The target was small ribosomal subunit protein bS20 from the PVC group: MPHHQAQKKSLRQDAKRYERNRSAKSRVRTLEKKLRATLAKGDVEGARAQFKDVQKALDHAKSRKLLKAETVSRKKGQLAKHVNALAASSAQ

The starting binder was a nanobody, numbered here sequentially along its chain: EVQLVESGGGQVETGGSLRLSCQASGSNFEDYLMAWFRQRPGKEREFVATIGDRDGMITYGSSVKGRFTISRDNAKSTVYLQMNSLKPEDTAVYYCYANNGGRESWGQGTQVTVSS

In silico complex, binder last:
Amino acid sequence: MPHHQAQKKSLRQDAKRYERNRSAKSRVRTLEKKLRATLAKGDVEGARAQFKDVQKALDHAKSRKLLKAETVSRKKGQLAKHVNALAASSAQ
Amino acid sequence: EVQLVESGGGQVETGGSLRLSCQASGSNFEDYLMAWFRQRPGKEREFVATIGDRDGMITYGSSVKGRFTISRDNAKSTVYLQMNSLKPEDTAVYYCYANNGGRESWGQGTQVTVSS
């Protein structure tokens, strides 16, 4: 007979890992949606603050290998451009 | 760095339409966020519209939303601003803007005048 206790522990650890990974991906999506809504309102200071939150979530997902480094870098760059453009009107 | 040249400005009556164009010269146009800003008489420069590089995100200023449409044609290295239902308060110099994440570029501006 295979080792039933080792199989049960492995299944529980797999379930915990799956849930943790799903939550990290969901947090990235949630924070990005909030930032995009704030950008659409033209709220520069709110967008800067939320951009920091999105960057942290993206870096966390990268460190857990849930997103490739290239994907994280590209997304940060795209969002940074939008924040910078909105800020350019106030820096006139 | 990219160089930007606006065109399509002019005089138009209230309720009229104009289409502005901004021609970019330089490499990697598709990597630039493009935008339009304007400076009304006696006012500070204000954001009008943005269009993201590859993410397709578009943002409008509240005073122009529903009347203005920003678009881009990467094959022609051009960004457009279609301005409909123009009002006298839209009278301004309109500036094209480009941002690649590190550097900003501005056009020299094109005048739009909306008469009563």

All structures and effects described below were obtained by computation, and none was measured experimentally.

## Design 1: Thr59→Val

The first change, Thr59→Val, fell in the binder's CDR2, where threonine rested against Ala40 of the target. The predicted result was an improvement. Valine kept that contact and also reached target Leu39. It resembles threonine in shape but has a methyl in place of the hydroxyl, which probably suited this nonpolar patch. Nearby, binder Thr50 gained a hydrogen bond to target His82, while binder Asp55 lost one. This design became the parent, the best so far and the basis for further changes.

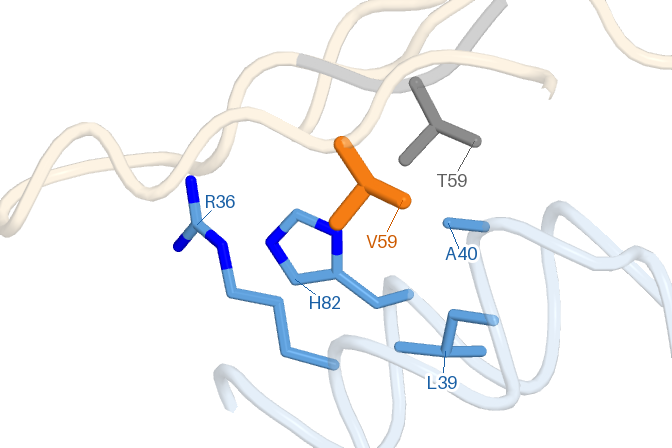
Thr59→Val beside target Leu39 and Ala40, with the old side chain in gray, the new one in orange and target residues in blue. In every panel, a dashed line is a polar contact in that particular model; the text counts only contacts that most of the models share.

## Design 2: Thr50→Ala

Thr50→Ala removed the CDR2 hydroxyl that bonded to target His82. Once it was introduced, the model predicted tighter binding. Alanine only grazed His82, but binder Asn99 gained a hydrogen bond to the backbone of target Lys81, and binder Trp106 met target Ser89. The smaller side chain may have let the binder settle more closely against the helix. The change was carried forward.

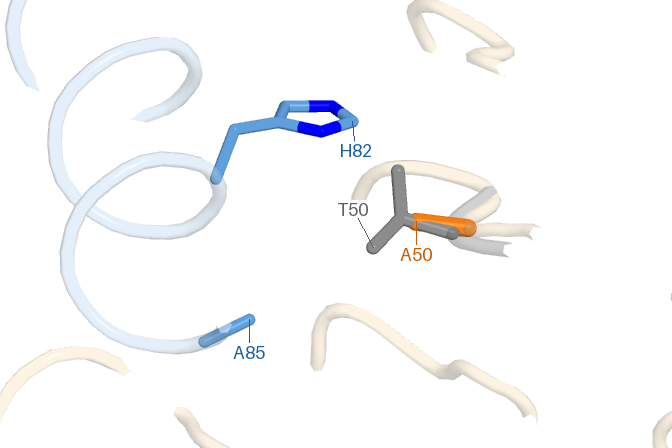
Thr50→Ala with target His82 and Ala85.

## Design 3: Tyr97→His

In CDR3, Tyr97→His replaced a ring that lay against target Ala85 and Ala88. With histidine, the modelled complex seemed far more loosely bound. No reliable binding arrangement emerged, so new contacts could not be assigned. Alanines leave a flat, nonpolar stretch on a helix, and the smaller, more polar imidazole probably covered it less well. The parent was kept.

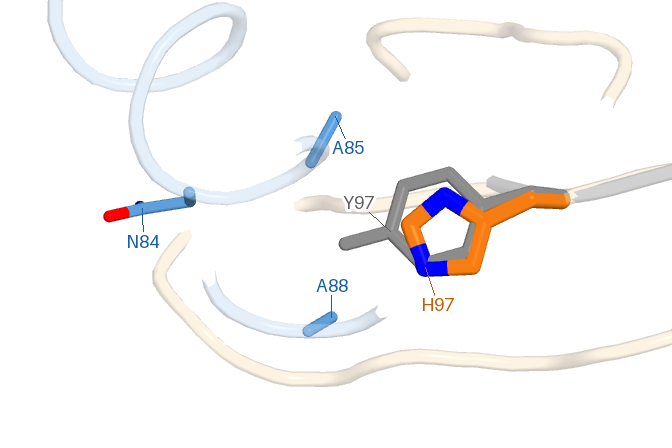
Tyr97→His overlaid on the parent's pose, near target Ala85 and Ala88.

## Design 4: Tyr97→Asp

Tyr97→Asp put a short, acidic side chain in place of the same ring over target Ala85 and Ala88. This was predicted to lower binding sharply, and the binder could not be placed with confidence. Aspartate would offer little covering surface, and the alanines could not compensate it for any water it shed. The change was discarded.

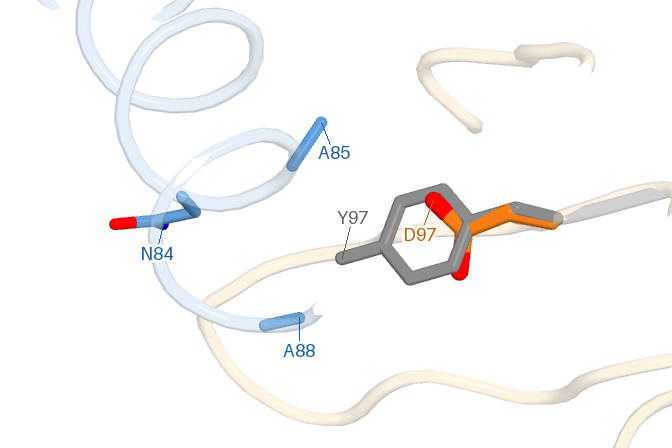
Tyr97→Asp superimposed on the parent's pose, with target Asn84, Ala85 and Ala88.

## Design 5: Leu33→Trp/Tyr97→Arg

Leu33→Trp/Tyr97→Arg altered both the CDR1 leucine lying against target Lys81 and His82 and the tyrosine covering the target's alanines. Compared with the parent, the variant ranked far lower for predicted binding and had no dependable pose. Tryptophan may have crowded the helix, or arginine may have been ill suited to the nonpolar patch. Their effects could not be separated, and neither was retained.

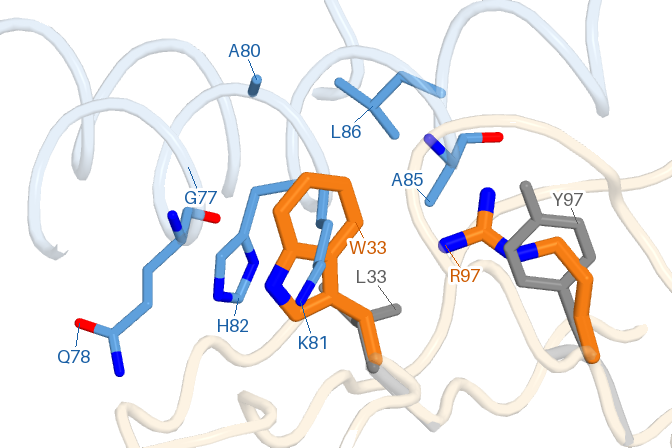
Leu33→Trp/Tyr97→Arg laid onto the parent's pose, with target residues including Lys81, His82 and Ala85.

## Design 6: Leu33→Asp

Leu33→Asp was tried alone, at the binder position touching target Lys81 and His82. Binding dropped steeply, according to the model, which left the complex unresolved. An acid might seem a natural partner for lysine, but leucine probably served as a nonpolar surface for the lysine's hydrocarbon stem and the histidine ring, a role aspartate could not fill. Leucine stayed.

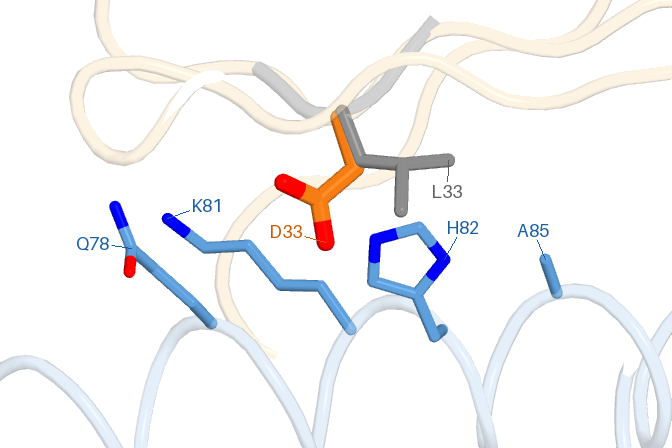
Leu33→Asp overlaid on the parent's pose, beside target Lys81 and His82.

## Design 7: Asn100→Asp/Glu104→Gly

Asn100→Asp/Glu104→Gly changed two peripheral CDR3 residues, which brushed target Lys81 and Ala88, respectively. Overall, the pair was a predicted improvement. Asp100 remained at the fringe of Lys81, and Gly104 made no consistent contact, but the binder's framework gained contacts, Phe37 with target Leu86 and Trp106 with target Gln92. A negative charge near the lysine may have helped, as may a more flexible loop, although neither change was tested alone. Both entered the new parent.

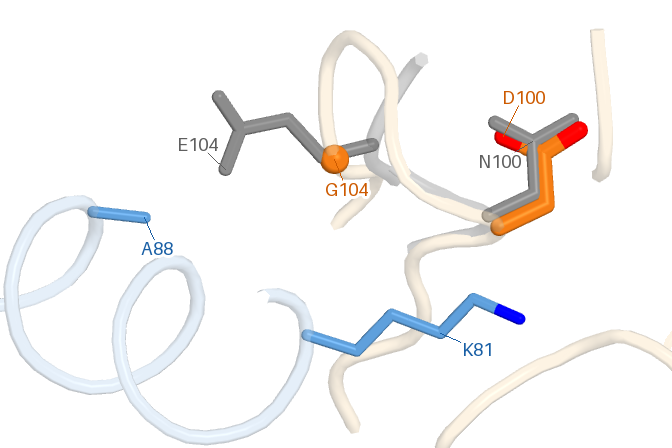
Asn100→Asp/Glu104→Gly with target Lys81 and Ala88.

## Design 8: Leu33→Phe/Tyr97→His

Leu33→Phe/Tyr97→His replaced the binder residues covering target Lys81 and His82 and target Ala85 and Ala88, respectively. The prediction was looser binding. Phe33 kept leucine's partners and added Ala85, while His97 touched Ala85 but not Ala88. CDR2 contacts also shifted: Val59 exchanged target Leu39 for His82, and Ile58 lost its backbone hydrogen bond to target Arg36.

Poorer coverage of the alanines was consistent with design 3. The setback was milder here, but the parent had also changed in between, so phenylalanine could not be credited. The pair was set aside.

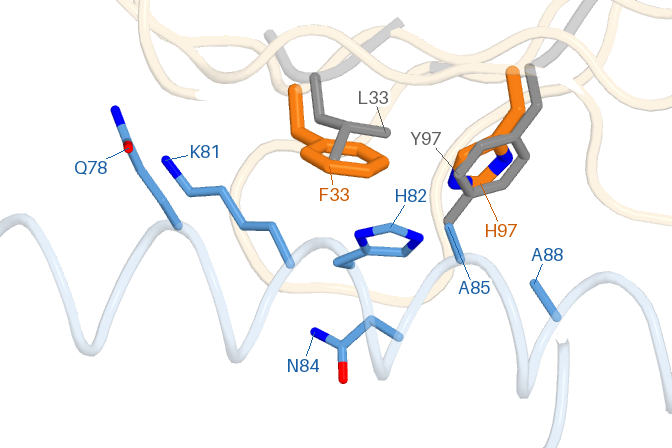
Leu33→Phe/Tyr97→His with target Lys81, His82, Ala85 and Ala88.

## Design 9: Ile58→Asn

Ile58→Asn concerned a CDR2 residue whose backbone formed a hydrogen bond with target Arg36. With asparagine, the predicted complex seemed about as tightly bound as before. The bond persisted, and neighbouring Val59 gained a contact with target His82. Because the interaction ran through the main chain, the side chain probably mattered little. The parent was unchanged.

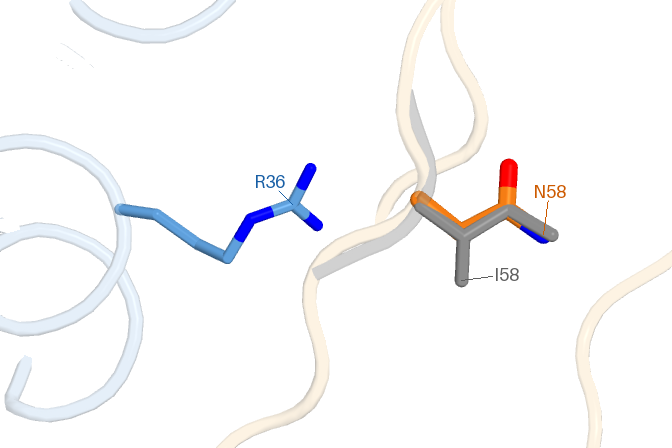
Ile58→Asn beside target Arg36.

## Design 10: Tyr97→Glu

Tyr97→Glu introduced a longer acid than aspartate at the binder position over target Ala85 and Ala88. It was predicted to weaken binding greatly, and no trustworthy pose was found. The extra methylene evidently could not stand in for an aromatic face, and the charge was again a likely liability beside the alanines. Tyrosine was retained.

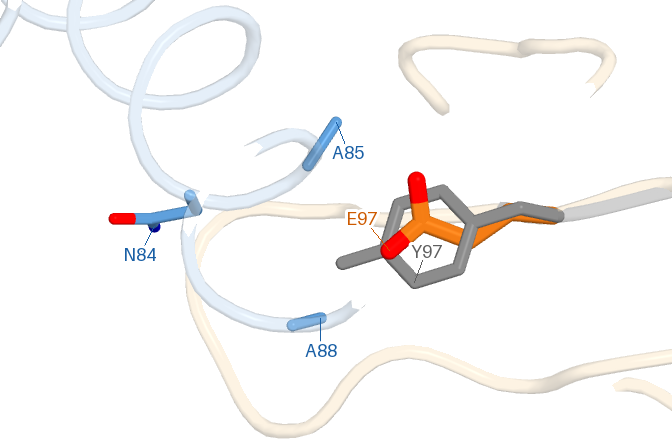
Tyr97→Glu laid onto the parent's pose, near target Asn84, Ala85 and Ala88.

## Design 11: Asp53→Arg

Asp53→Arg reversed the charge of a CDR2 residue that lay against target Lys81 and formed a salt bridge with it. Set against the parent, the variant ranked far lower in predicted binding, and its placement was uncertain. Losing the salt bridge was a likely cause, perhaps compounded by arginine's bulk and its repulsion of the lysine. The change was dropped.

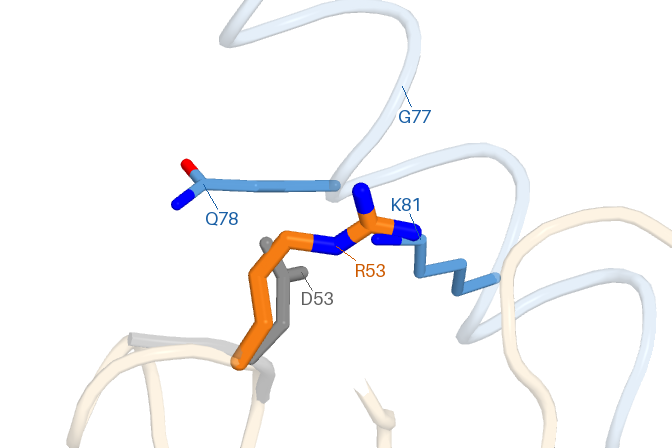
Asp53→Arg superimposed on the parent's pose, with target Gln78 and Lys81.

## Design 12: Asn99→Glu

Asn99→Glu was tried in CDR3, where asparagine touched target Lys81 and hydrogen-bonded to its backbone. Modelled binding held roughly steady. Glutamate, which cannot donate a hydrogen bond when charged, lost that bond but stayed against Lys81 and formed a new one with target Asn84. One polar interaction appeared to have been traded for another of similar value, and the parent kept asparagine.

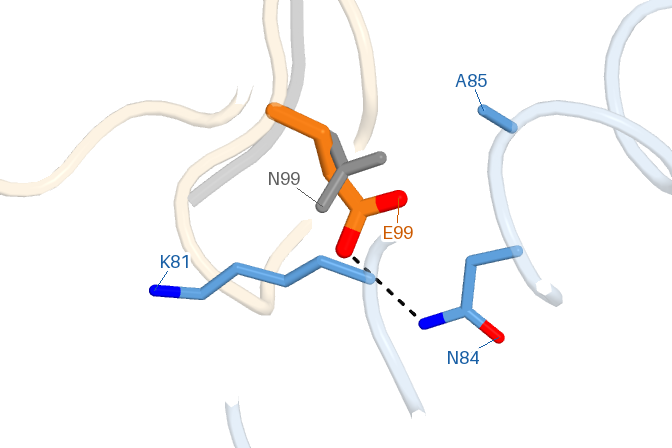
Asn99→Glu with target Lys81, Asn84 and Ala85.

## Design 13: Asp100→Pro

Asp100→Pro replaced a CDR3 residue in only marginal contact with target Lys81. The change amounted to a predicted setback. Proline was equally peripheral, but adjacent Asn99 lost both its packing and its hydrogen bond with Lys81, and binder Arg45 no longer lay against target Gln92. Proline's constrained backbone may have reshaped the loop, and the lost charge may also have contributed. It was not adopted.

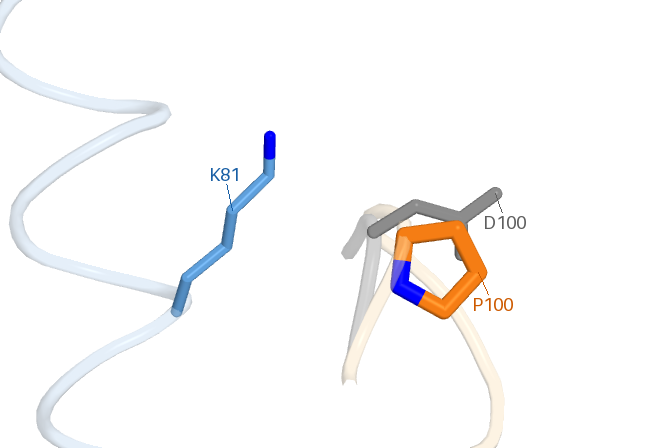
Asp100→Pro near target Lys81.

## Design 14: Asp31→Glu

Asp31→Glu lengthened a CDR1 residue that bonded to target Lys81 through its own backbone. The model indicated essentially steady binding. That hydrogen bond survived, while binder Asp53 gained a contact with target Gln78 and binder Trp106 lost one with target Gln92. With the charge preserved and the main chain providing the contact, side-chain length apparently made little difference. The parent stood.

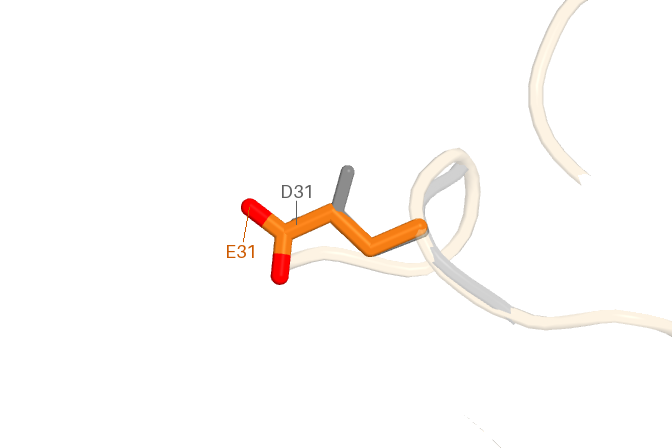
Asp31→Glu, with no target residue close enough to be drawn.

## Design 15: Leu33→Ile/Tyr97→Asp

Leu33→Ile/Tyr97→Asp combined an isomer of the leucine beside target Lys81 and His82 with an acid in place of the ring over target Ala85 and Ala88. The complex seemed much more loosely bound in the prediction, which gave no credible arrangement. Asp97 alone had produced a similar result and could account for this one, so little was learned about isoleucine. Neither change was kept.

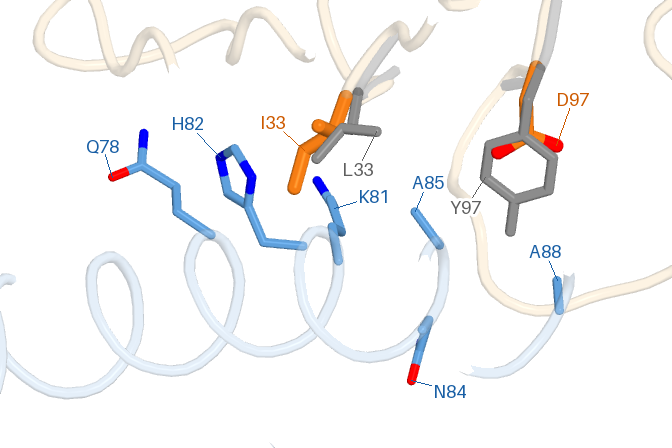
Leu33→Ile/Tyr97→Asp overlaid on the parent's pose, with target Lys81, His82, Ala85 and Ala88.

## Design 16: Ala50→Met/Gly52→Gln

Ala50→Met/Gly52→Gln enlarged two small CDR2 residues, each only lightly touching target His82. The pair was predicted to reduce binding substantially. Met50 pressed against His82, and Gln52 met target Gln78 and Lys81, hydrogen-bonding to the Gln78 backbone. However, binder Phe37 lost its contacts with target Ala85 and Leu86, and binder Asp53 no longer packed against Lys81. The added bulk, at either or both positions, may have displaced the helix from a better fit. The design was not carried forward.

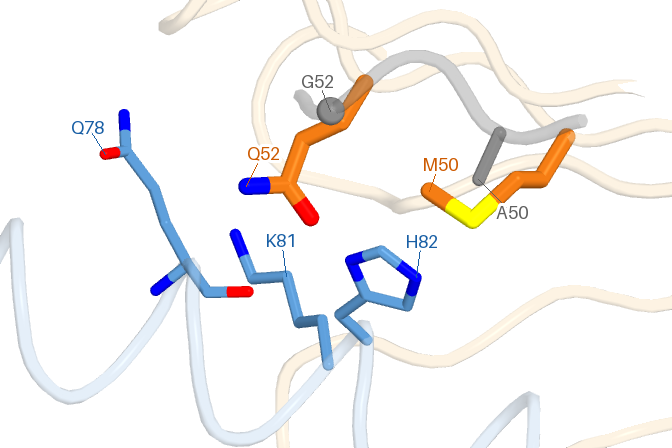
Ala50→Met/Gly52→Gln with target Gln78, Lys81 and His82.

## Design 17: Asp53→Phe

Asp53→Phe exchanged the binder's salt-bridge partner for target Lys81 for an uncharged ring. Relative to the parent, predicted binding was far poorer, with no well-defined complex. Since phenylalanine fared like arginine, charge repulsion alone could not explain both results. Loss of the salt bridge, or too large a side chain, could. Aspartate was retained.

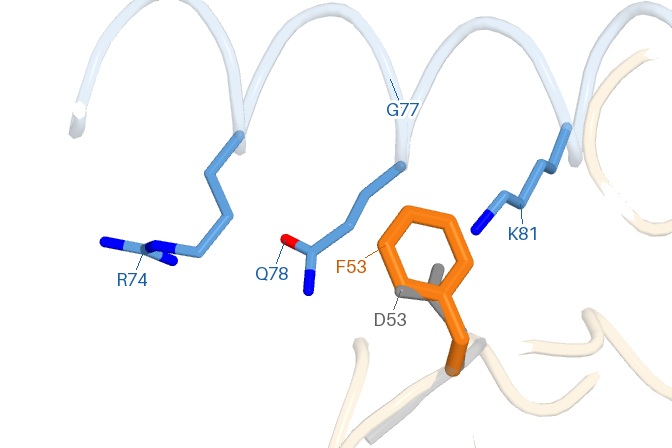
Asp53→Phe laid onto the parent's pose, with target Arg74, Gln78 and Lys81.

## The final design and the target's preferences

The best binder overall was design 7, carrying Thr50→Ala/Thr59→Val/Asn100→Asp/Glu104→Gly. It ranked far above the starting nanobody for predicted binding, and its interface was modelled with confidence.

Its sequence was: EVQLVESGGGQVETGGSLRLSCQASGSNFEDYLMAWFRQRPGKEREFVAAIGDRDGMIVYGSSVKGRFTISRDNAKSTVYLQMNSLKPEDTAVYYCYANDGGRGSWGQGTQVTVSS

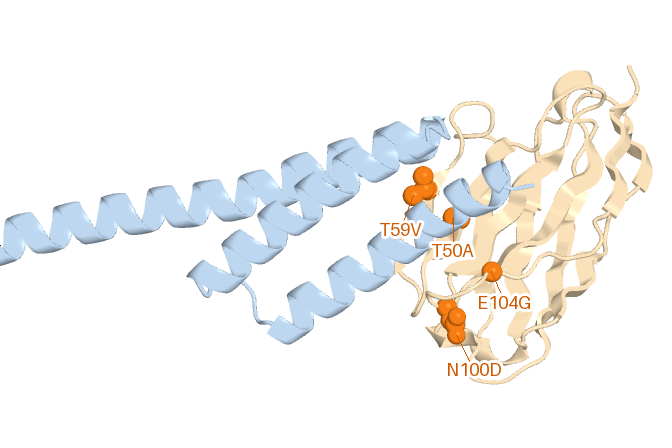
The whole final complex, with the target in pale blue, the binder in pale orange and side chains that differ from the start as orange spheres.

The predictions favored a binder that covered the target's helical face from Lys81 to Ser89 with nonpolar side chains and met Lys81 with an acid. On the binder, this meant Tyr97 over target Ala85 and Ala88, Leu33 against target Lys81 and His82, and Asp53 in the salt bridge. Framework residues Phe37, Phe47 and Trp106, which were never varied, extended the contact across target Leu86, Ser89 and Gln92. Valine was preferred to threonine at binder position 59, facing target Leu39 and Ala40, and alanine to threonine at position 50, beside target His82. Asp100 and Gly104 were favored as a pair.

Binder positions 31 and 58, which bonded through their backbones, tolerated the changes tried, as did position 99 with another polar residue. The predictions argued against histidine or an acid at binder position 97, aspartate at 33, large replacements for Asp53, proline at 100, and enlarging positions 50 and 52 together.